The target is a ricin B-related lectin from Cordyceps, or possibly one domain of it. The site is a patch of strands and loops with a little helix, where exposed aromatic side chains sit among many acidic ones.

Target sequence: MTFPDGEFLIRNRASGRCLDVAYMSTEAGGSVIAWEAKSDDEDASNQRWRFEDGQLINCHSGLALCFNQIEGESGATQEERNGSDGQIFEYSDGIIRLASHPEFVVGEWEGDVKIAHDDESDPARRWEC

The binder is an antibody Fv, numbered sequentially along each chain, and it starts as: VH: EVQLVQSGAEVKKPGASVKVSCKASGYTFTNYWIYWVRQAPGQGLEWIGEILAQNDYKNFNEKFKSRATLTVDTSTSTAYLELSSLRSEDTAVYYCARMLNGNYWGQGTLVTVSS VL: DIQMTQSPSSLSASVGDRVTITCKASQNIYGRLAWFQQKPGKAPKGLIRSSTPWDSGVPSRFSGSGSGTDFTLTISSLQPEDFATYYCQQMYDERLTFGQGTKVEIK

Co-folded model of the target and the binder:
């Protein structure tokens, strides 16, 4: 399966937390974390994403999910769209991975969103969209 | 293991400057904001500013904006706070922190400003 | 800037007591609030992020609640090691602001 059309939440299977642009930031370099899903009466646009040209675009900022260093334990930011390897993702069977570096998958632990090698036994490396 | 290790205590005269260092280890330094917070003796916490090493993005508390300089050295994974035109009320413990997507604080650096 | 007002400024309680500390924001912060503990001579430490523990090291007796502008930290059964000062901090706006702190003293 691929990412959905339109706007969607990206919810971690282990924690239930969603990918979230911290502080409602509109700035490049703003942190992408995992945070509790916002309620229906809140501005949740910083937790909504769309998939365009292989990139995950935050609906609040218009910026792309990015891993600036492609190595294990690298954390997530949002950046201007540039099509670098750290901004191009694939989604299949709950797994979000870097398309050109498929050994690295996205996971979340205690709110910290990072890339790591996959572990099939760890639901923290699995996402519902 | 994530660690933030700060430089040692400083004693300064009014009008001088101080530069506090914060060496990070155990994570990808450039992908995370470093926050600077101070605490005057017997007082609460006061945010000074924050810096992201990768793009040199900075945010400041307006109170400090004219006197504070935040920099990084990515080759040594070290963040710096420089505070100029020191006054006695700048006497405080200065902390660096990686919070938000972590719970990591430096040990604090006491800066004493006295004549 | 978003002002954070804590109450009380200090309190004394006995081991085993239920303790509550409140924090009020000058505007809606949509649950984006953190609680920190600071023991004398030590750096602050995150306890609660929104309504959940910051990490697995946070004892289960600490809980956070609240919405809109009104937030509460609860210590369900006060322990001797909980003697500390507690701060709230809004995490909604990037211009960070803290409450004044609440000092908890053990009788």
């Amino acid at each position: 399966m691929t990412f959905p059309d339109g706007e969607f939440l990206i919810r971690n299977r282990a924690s239930g937390r969603c990918l979230d642009v911290a502080y409602m930031s509109t700035e490049a370099g703003g942190s992408v974390i995992a945070w509790e899903a916002k309620s229906d009466d809140e501005d949740a646009s910083n937790q909504r994403w769309r998939f365009e040209d292989g990139q995950l675009i935050n609906c609040h900022s218009g910026l792309a999910l990015c891993f600036n260093q492609i190595e294990g334990e690298s954390g997530a930011t949002q950046e201007e769209r540039n099509g670098s390897d750290g901004q191009i993702f694939e989604y299949s069977d709950g797994i979000i991975r870097l398309a050109s570096h498929p050994e690295f998958v996205v996971g979340e632990w205690e709110g910290d969103v990072k890339i790591a090698h996959d572990d099939e036994s760890d639901p923290a490396r699995r996402w519902e969209c | 293991e994530v660690q933030l290790v700060q430089s040692g205590a400083e004693v300064k005269k009014p009008g001088a400057s101080v530069k506090v260092s914060c060496k990070a280890s155990g994570y990808t330094f450039t992908n995370y904001w470093i926050y600077w917070v101070r605490q005057a003796p017997g007082q609460g916490l006061e945010w000074i500013g924050e810096i992201l090493a990768q793009n040199d993005y900075k945010n400041f508390n307006e109170k400090f904006k004219s006197r504070a300089t935040l920099t990084v050295d990515t080759s040594t994974s070290t963040a710096y706070l420089e505070l100029s035109s020191l006054r006695s009320e700048d006497t405080a413990v200065y902390y660096c922190a990686r919070m938000l997507n972590g719970n990591y604080w430096g040990q604090g650096t006491l800066v004493t400003v006295s004549s | 800037d978003i002002q954070m007002t804590q109450s009380p400024s200090s309190l004394s309680a006995s081991v085993g007591d239920r303790v509550t500390i409140t924090c009020k924001a000058s505007q809606n912060i949509y649950g984006r609030l953190a609680w920190f503990q600071q023991k004398p001579g030590k750096a602050p430490k995150g306890l609660i992020r929104s309504s959940t523990p910051w990490d697995s090291g946070v004892p289960s007796r600490f809980s956070g609640s609240g919405s809109g502008t009104d937030f509460t930290l609860t210590i369900s059964s006060l322990q001797p090691e909980d003697f500390a000062t507690y701060y709230c901090q809004q995490m909604y706006d990037e211009r960070l602001t803290f409450g004044q702190g609440t000092k908890v003293e053990i009788k």

All structures here are computed, and every verdict on binding comes from calculation rather than experiment. At the outset, light-chain residues surround target W35, while the heavy chain reaches target G29, G75 and D112. Both chains touch target Y23. Each trial is compared with the parent, the best design up to that point.

The first trial pairs heavy-chain T28I with light-chain E94N and is expected to reduce affinity sharply. In the parent, the threonine rests against target Q69 and the glutamate against target Y23. The variant cannot be placed reliably on the target, and these two modest contacts do not explain why.

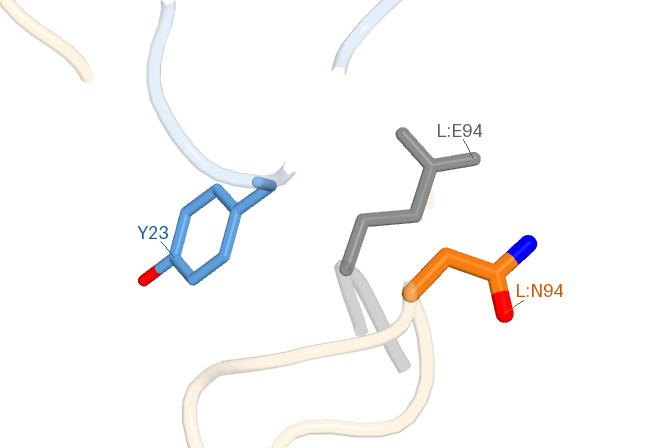
Light-chain E94N overlaid on the parent's pose near target Y23, with the old side chain gray, the new one orange and target residues blue. Here and below, any dashes link polar atoms that lie close in one sampled model; the text follows the consensus of the predictions, so the two can differ.

Heavy-chain L52K with light-chain L96G is predicted to be strongly deleterious. The leucines lie against target G29 and Y23, respectively, and the variant has no dependable binding mode. Putting a charge on one nonpolar contact and deleting the other side chain could each be costly.

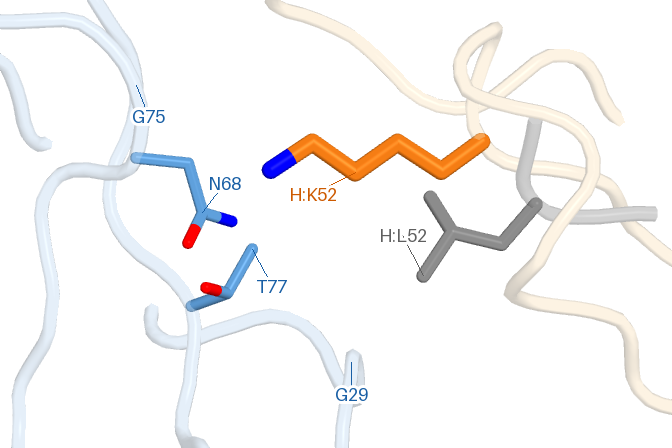
Heavy-chain L52K with target G29, N68, G75 and T77.

Next comes heavy-chain Y57E/L100K, with a large expected reduction in affinity. The parent's tyrosine covers target A28 and G29, and its leucine nestles among target A22, Y23 and I33. No clear pose emerges for the variant. Lysine probably suits that hydrophobic cluster poorly, and the glutamate may be repelled by nearby target E27.

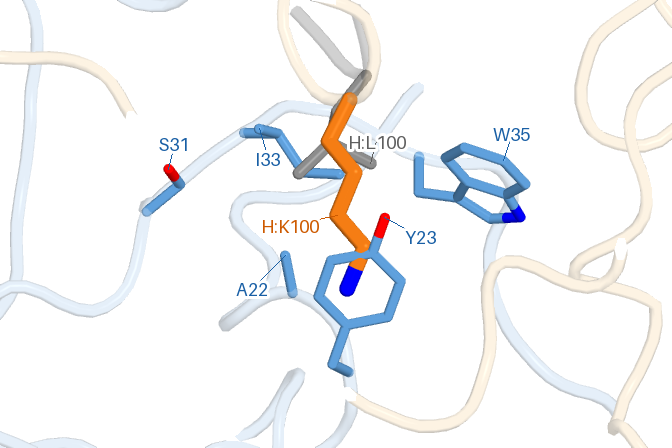
Heavy-chain L100K overlaid on the parent's pose among target A22, Y23, S31, I33 and W35.

Combining heavy-chain W33D with light-chain S51R/D55E is predicted to be deleterious. In the parent, the tryptophan hydrogen-bonds to the backbone of target G29, the serine hydrogen-bonds to target E36, and the aspartate touches target E110. The new pose is uncertain. Aspartate cannot donate a hydrogen bond as the indole can, but any of the three mutations may be responsible.

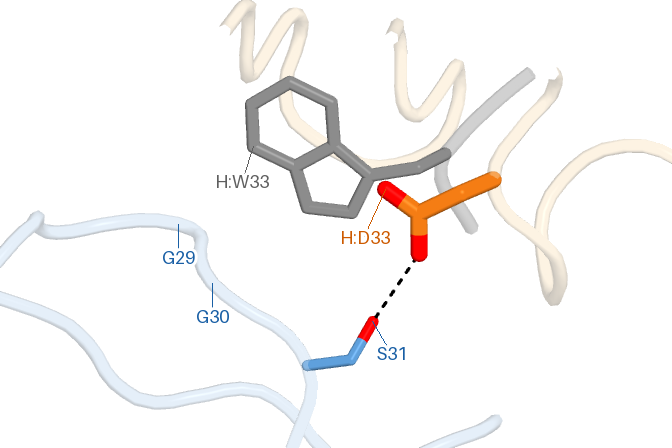
Heavy-chain W33D beside target G29, G30 and S31.

Heavy-chain Y57K together with light-chain R32Y/E94N is expected to enhance affinity greatly, and this design becomes the parent. The lysine trades contact with target A28 and G29 for a salt bridge to target E27. Light-chain R32 had a salt bridge to target D20 but also lay close to the positive charge of target K38. Tyrosine keeps the packing on W35 and K38 and hydrogen-bonds to target D20 and N46, presumably satisfying the acid without repelling the lysine.

Light-chain N94 still lies on target Y23, which gains a hydrogen bond from heavy-chain Y35. The credit cannot be divided, but E94N, which was also in the first trial, is evidently tolerated in this company.

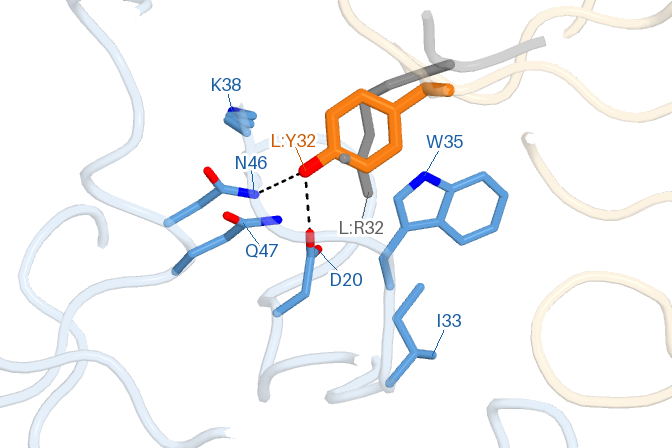
Light-chain R32Y with target D20, I33, W35, K38, N46 and Q47.

Heavy-chain T28I with light-chain D93I is predicted to be beneficial, and both are carried forward. Heavy-chain position 28 moves from target Q69 to pack against E71 and S74, while light-chain position 93 only grazes target Y23 before and after. Light-chain S51 gains a backbone hydrogen bond to target E36, though heavy-chain Y35 loses its bond to Y23 and heavy-chain L100 leaves target A22. The new packing may help, as may shedding an acid near an acidic target. Both mutations of the first trial are now in the parent, so their effects seem to depend on context.

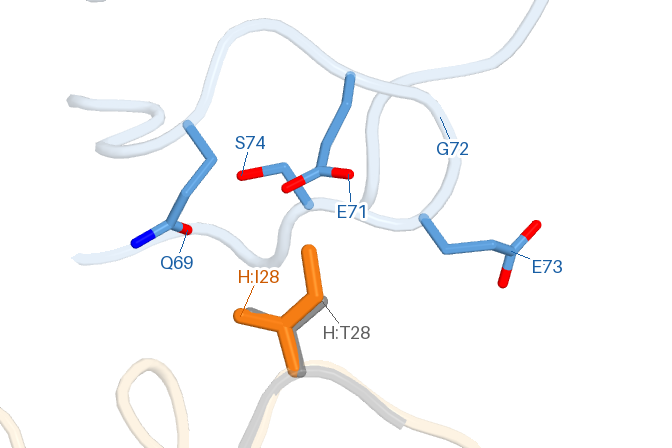
Heavy-chain T28I beside target Q69, E71, G72, E73 and S74.

Light-chain L33F/Y92H is expected to reduce affinity. Position 33 hardly reaches target W35 with either side chain. The tyrosine at 92 packs against target M24, whereas the smaller, more polar histidine only brushes M24 and Y23. That thinner contact may account for the decline, although backbone hydrogen bonds are both gained and lost elsewhere.

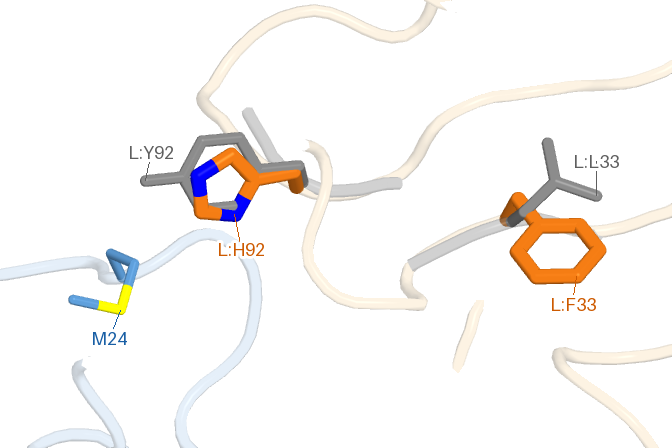
Light-chain Y92H and L33F, shown with target M24.

For heavy-chain Y35G/N101P the predicted effect is beneficial, and the pair joins the parent. Glycine gives up the tyrosine's contact with target Y23, and proline sits on target I33 and D112 just as asparagine did. Light-chain R49 switches its hydrogen bond from the backbone of target A34 to that of E110, and light-chain S51 loses its backbone bond to target E36. The contacts offer no clear explanation, though proline might steady CDR-H3 and give I33 a less polar neighbour.

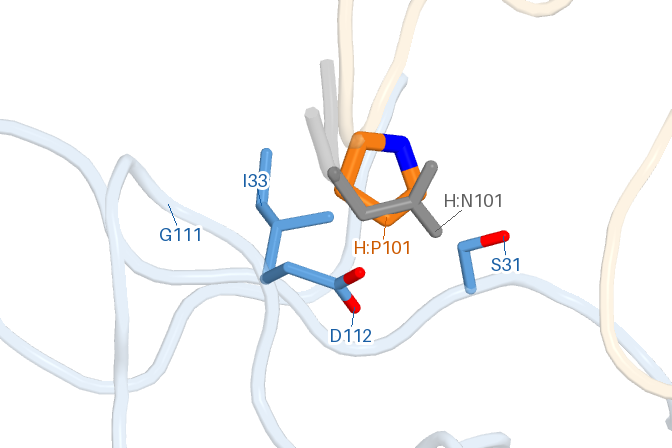
Heavy-chain N101P with target S31, I33, G111 and D112.

Heavy-chain Y32F and light-chain Y30F, each removing a hydroxyl, are together expected to reduce affinity. The heavy-chain tyrosine hydrogen-bonds to target D112 and packs against it and G75, while phenylalanine loses the bond and scarcely meets either residue. The light-chain ring keeps target E42 but loses K38, and heavy-chain L100 slips off target W35. Beside these charged residues, a ring with a polar tip seems the better fit.

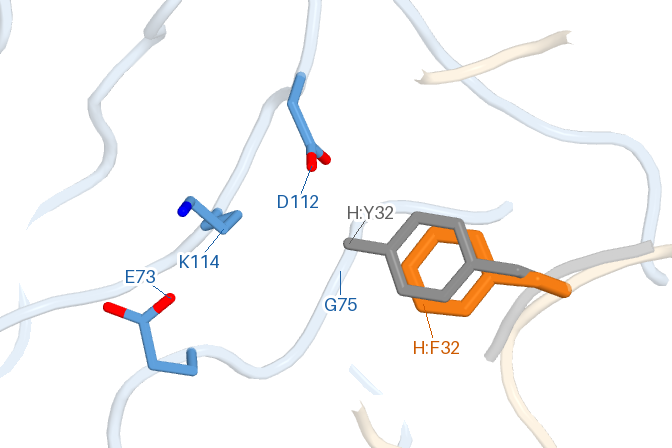
Heavy-chain Y32F with target E73, G75, D112 and K114.

Heavy-chain P101N with light-chain N94E restores two starting residues and is predicted to be deleterious. Each keeps its partners, target I33 and D112 for the first and target Y23 for the second. The heavy chain gains contacts with target Q69, S74 and A22, but heavy-chain L100 loses target W35 and light-chain Y92 loses target M24. The result supports keeping proline and asparagine as a pair, without showing which matters more.

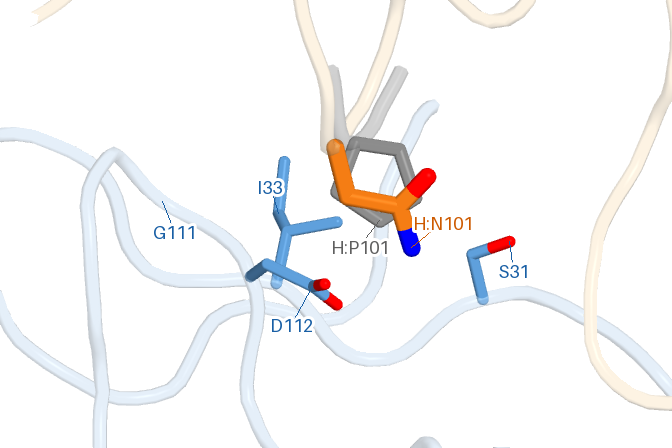
Heavy-chain P101N with target S31, I33, G111 and D112.

A large reduction in affinity is expected from heavy-chain R98K/L100P combined with light-chain Y32I. In the parent, the arginine forms a salt bridge with target D112, the leucine touches target Y23, I33 and W35, and the tyrosine hydrogen-bonds to target D20 and N46. The variant finds no convincing pose. Isoleucine cannot make those hydrogen bonds and proline has less reach than leucine, so several anchors may weaken at once.

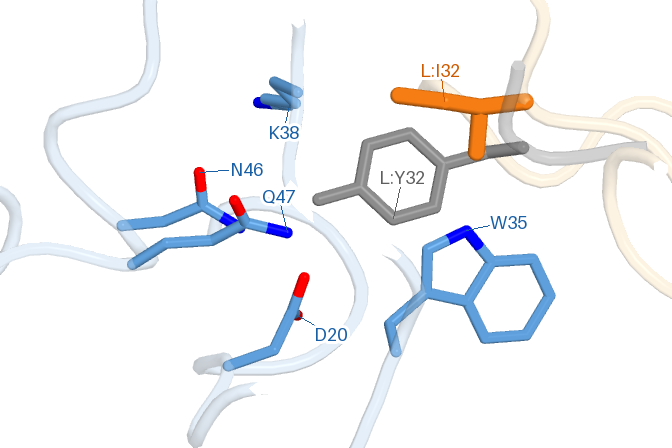
Light-chain Y32I overlaid on the parent's pose near target D20, W35, K38, N46 and Q47.

Heavy-chain N59Y with light-chain S50W is predicted to be deleterious. Heavy-chain position 59 remains at the fringe of target E27. The tryptophan packs on target W35 and E36 as the serine did, but lacks its hydrogen bond to E36. Light-chain S51 regains a backbone bond to E36 and heavy-chain I28 picks up target Q69, yet these apparently do not compensate. A small hydroxyl seems to suit light-chain position 50 better than a bulky ring.

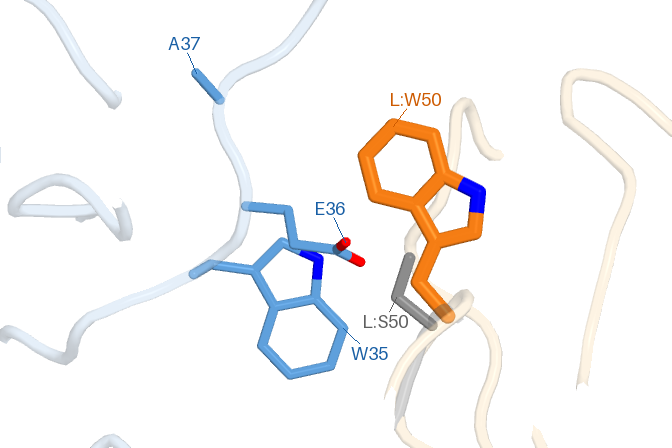
Light-chain S50W beside target W35, E36 and A37.

The combination of heavy-chain R98K and light-chain M91L is expected to reduce affinity. Lysine keeps the charge but loses the salt bridge, making only marginal contact with target D112. Leucine retains methionine's contact with target W35 and adds Y23, while heavy-chain N31 and L100 lose target G75 and W35, respectively. Arginine's reach and broad guanidinium group probably matter, though the leucine may share the blame.

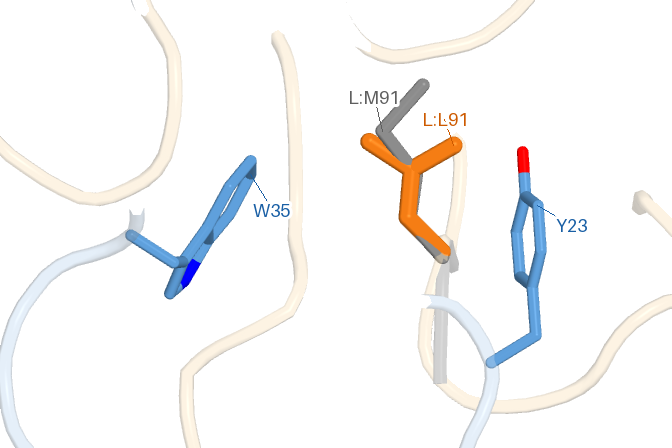
Light-chain M91L with target Y23 and W35.

Light-chain Y32A/R49Q is predicted to be strongly deleterious. Alanine removes the ring that packs on target W35 and K38, along with its hydrogen bonds to target D20 and N46. The arginine, a framework residue, also packs on W35 and bonds to the backbone of target E110. With no trustworthy pose for the variant, it appears that relieving the arginine's proximity to target R17 cannot make up for disturbing two W35 contacts.

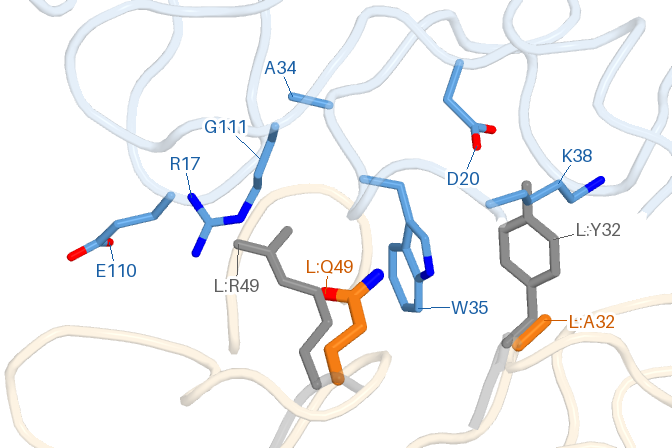
Light-chain R49Q and Y32A overlaid on the parent's pose with target R17, D20, A34, W35, K38, E110 and G111.

The best design overall carries heavy-chain T28I/Y35G/Y57K/N101P and light-chain R32Y/D93I/E94N. Its interface is modelled with confidence, and its predicted affinity is far higher than that of the starting design. In this model, heavy-chain K57 hydrogen-bonds to the backbone of target A28 instead of pairing with E27.

Final sequence: VH: EVQLVQSGAEVKKPGASVKVSCKASGYIFTNYWIGWVRQAPGQGLEWIGEILAQNDKKNFNEKFKSRATLTVDTSTSTAYLELSSLRSEDTAVYYCARMLPGNYWGQGTLVTVSS VL: DIQMTQSPSSLSASVGDRVTITCKASQNIYGYLAWFQQKPGKAPKGLIRSSTPWDSGVPSRFSGSGSGTDFTLTISSLQPEDFATYYCQQMYINRLTFGQGTKVEIK

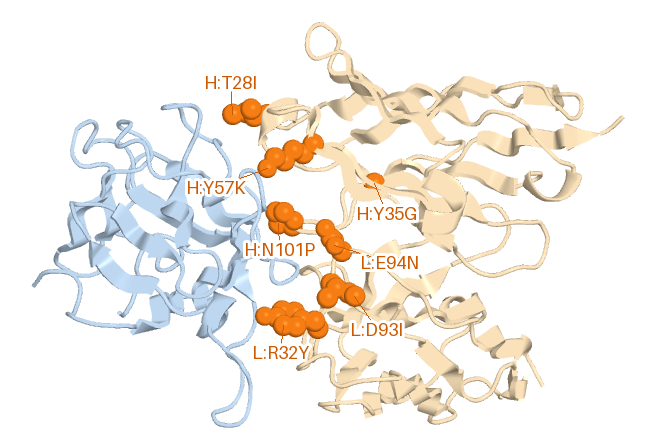
The final complex, with the target pale blue, the binder pale orange and the side chains that differ from the start as orange spheres.

The predictions favor a binder that covers target Y23, I33 and W35 with largely nonpolar side chains, here heavy-chain L100 and P101 and light-chain M91 and L96, with light-chain R49 also against W35. Around that core, they favor well-placed hydrogen-bond donors: light-chain Y32 for target D20 and N46, light-chain S50 and S51 for target E36, heavy-chain Y32 and R98 for target D112, and heavy-chain W33 for the backbone of target G29. At the rim, the preferred residues are heavy-chain I28 and K57 and light-chain Y30, Y92 and N94.

The predictions argue against adding acids near this acidic surface, putting charge into the hydrophobic contacts, stripping the tyrosine hydroxyls, or substituting lysine for the arginine at target D112. Because every trial combines mutations, each single-position preference remains an inference.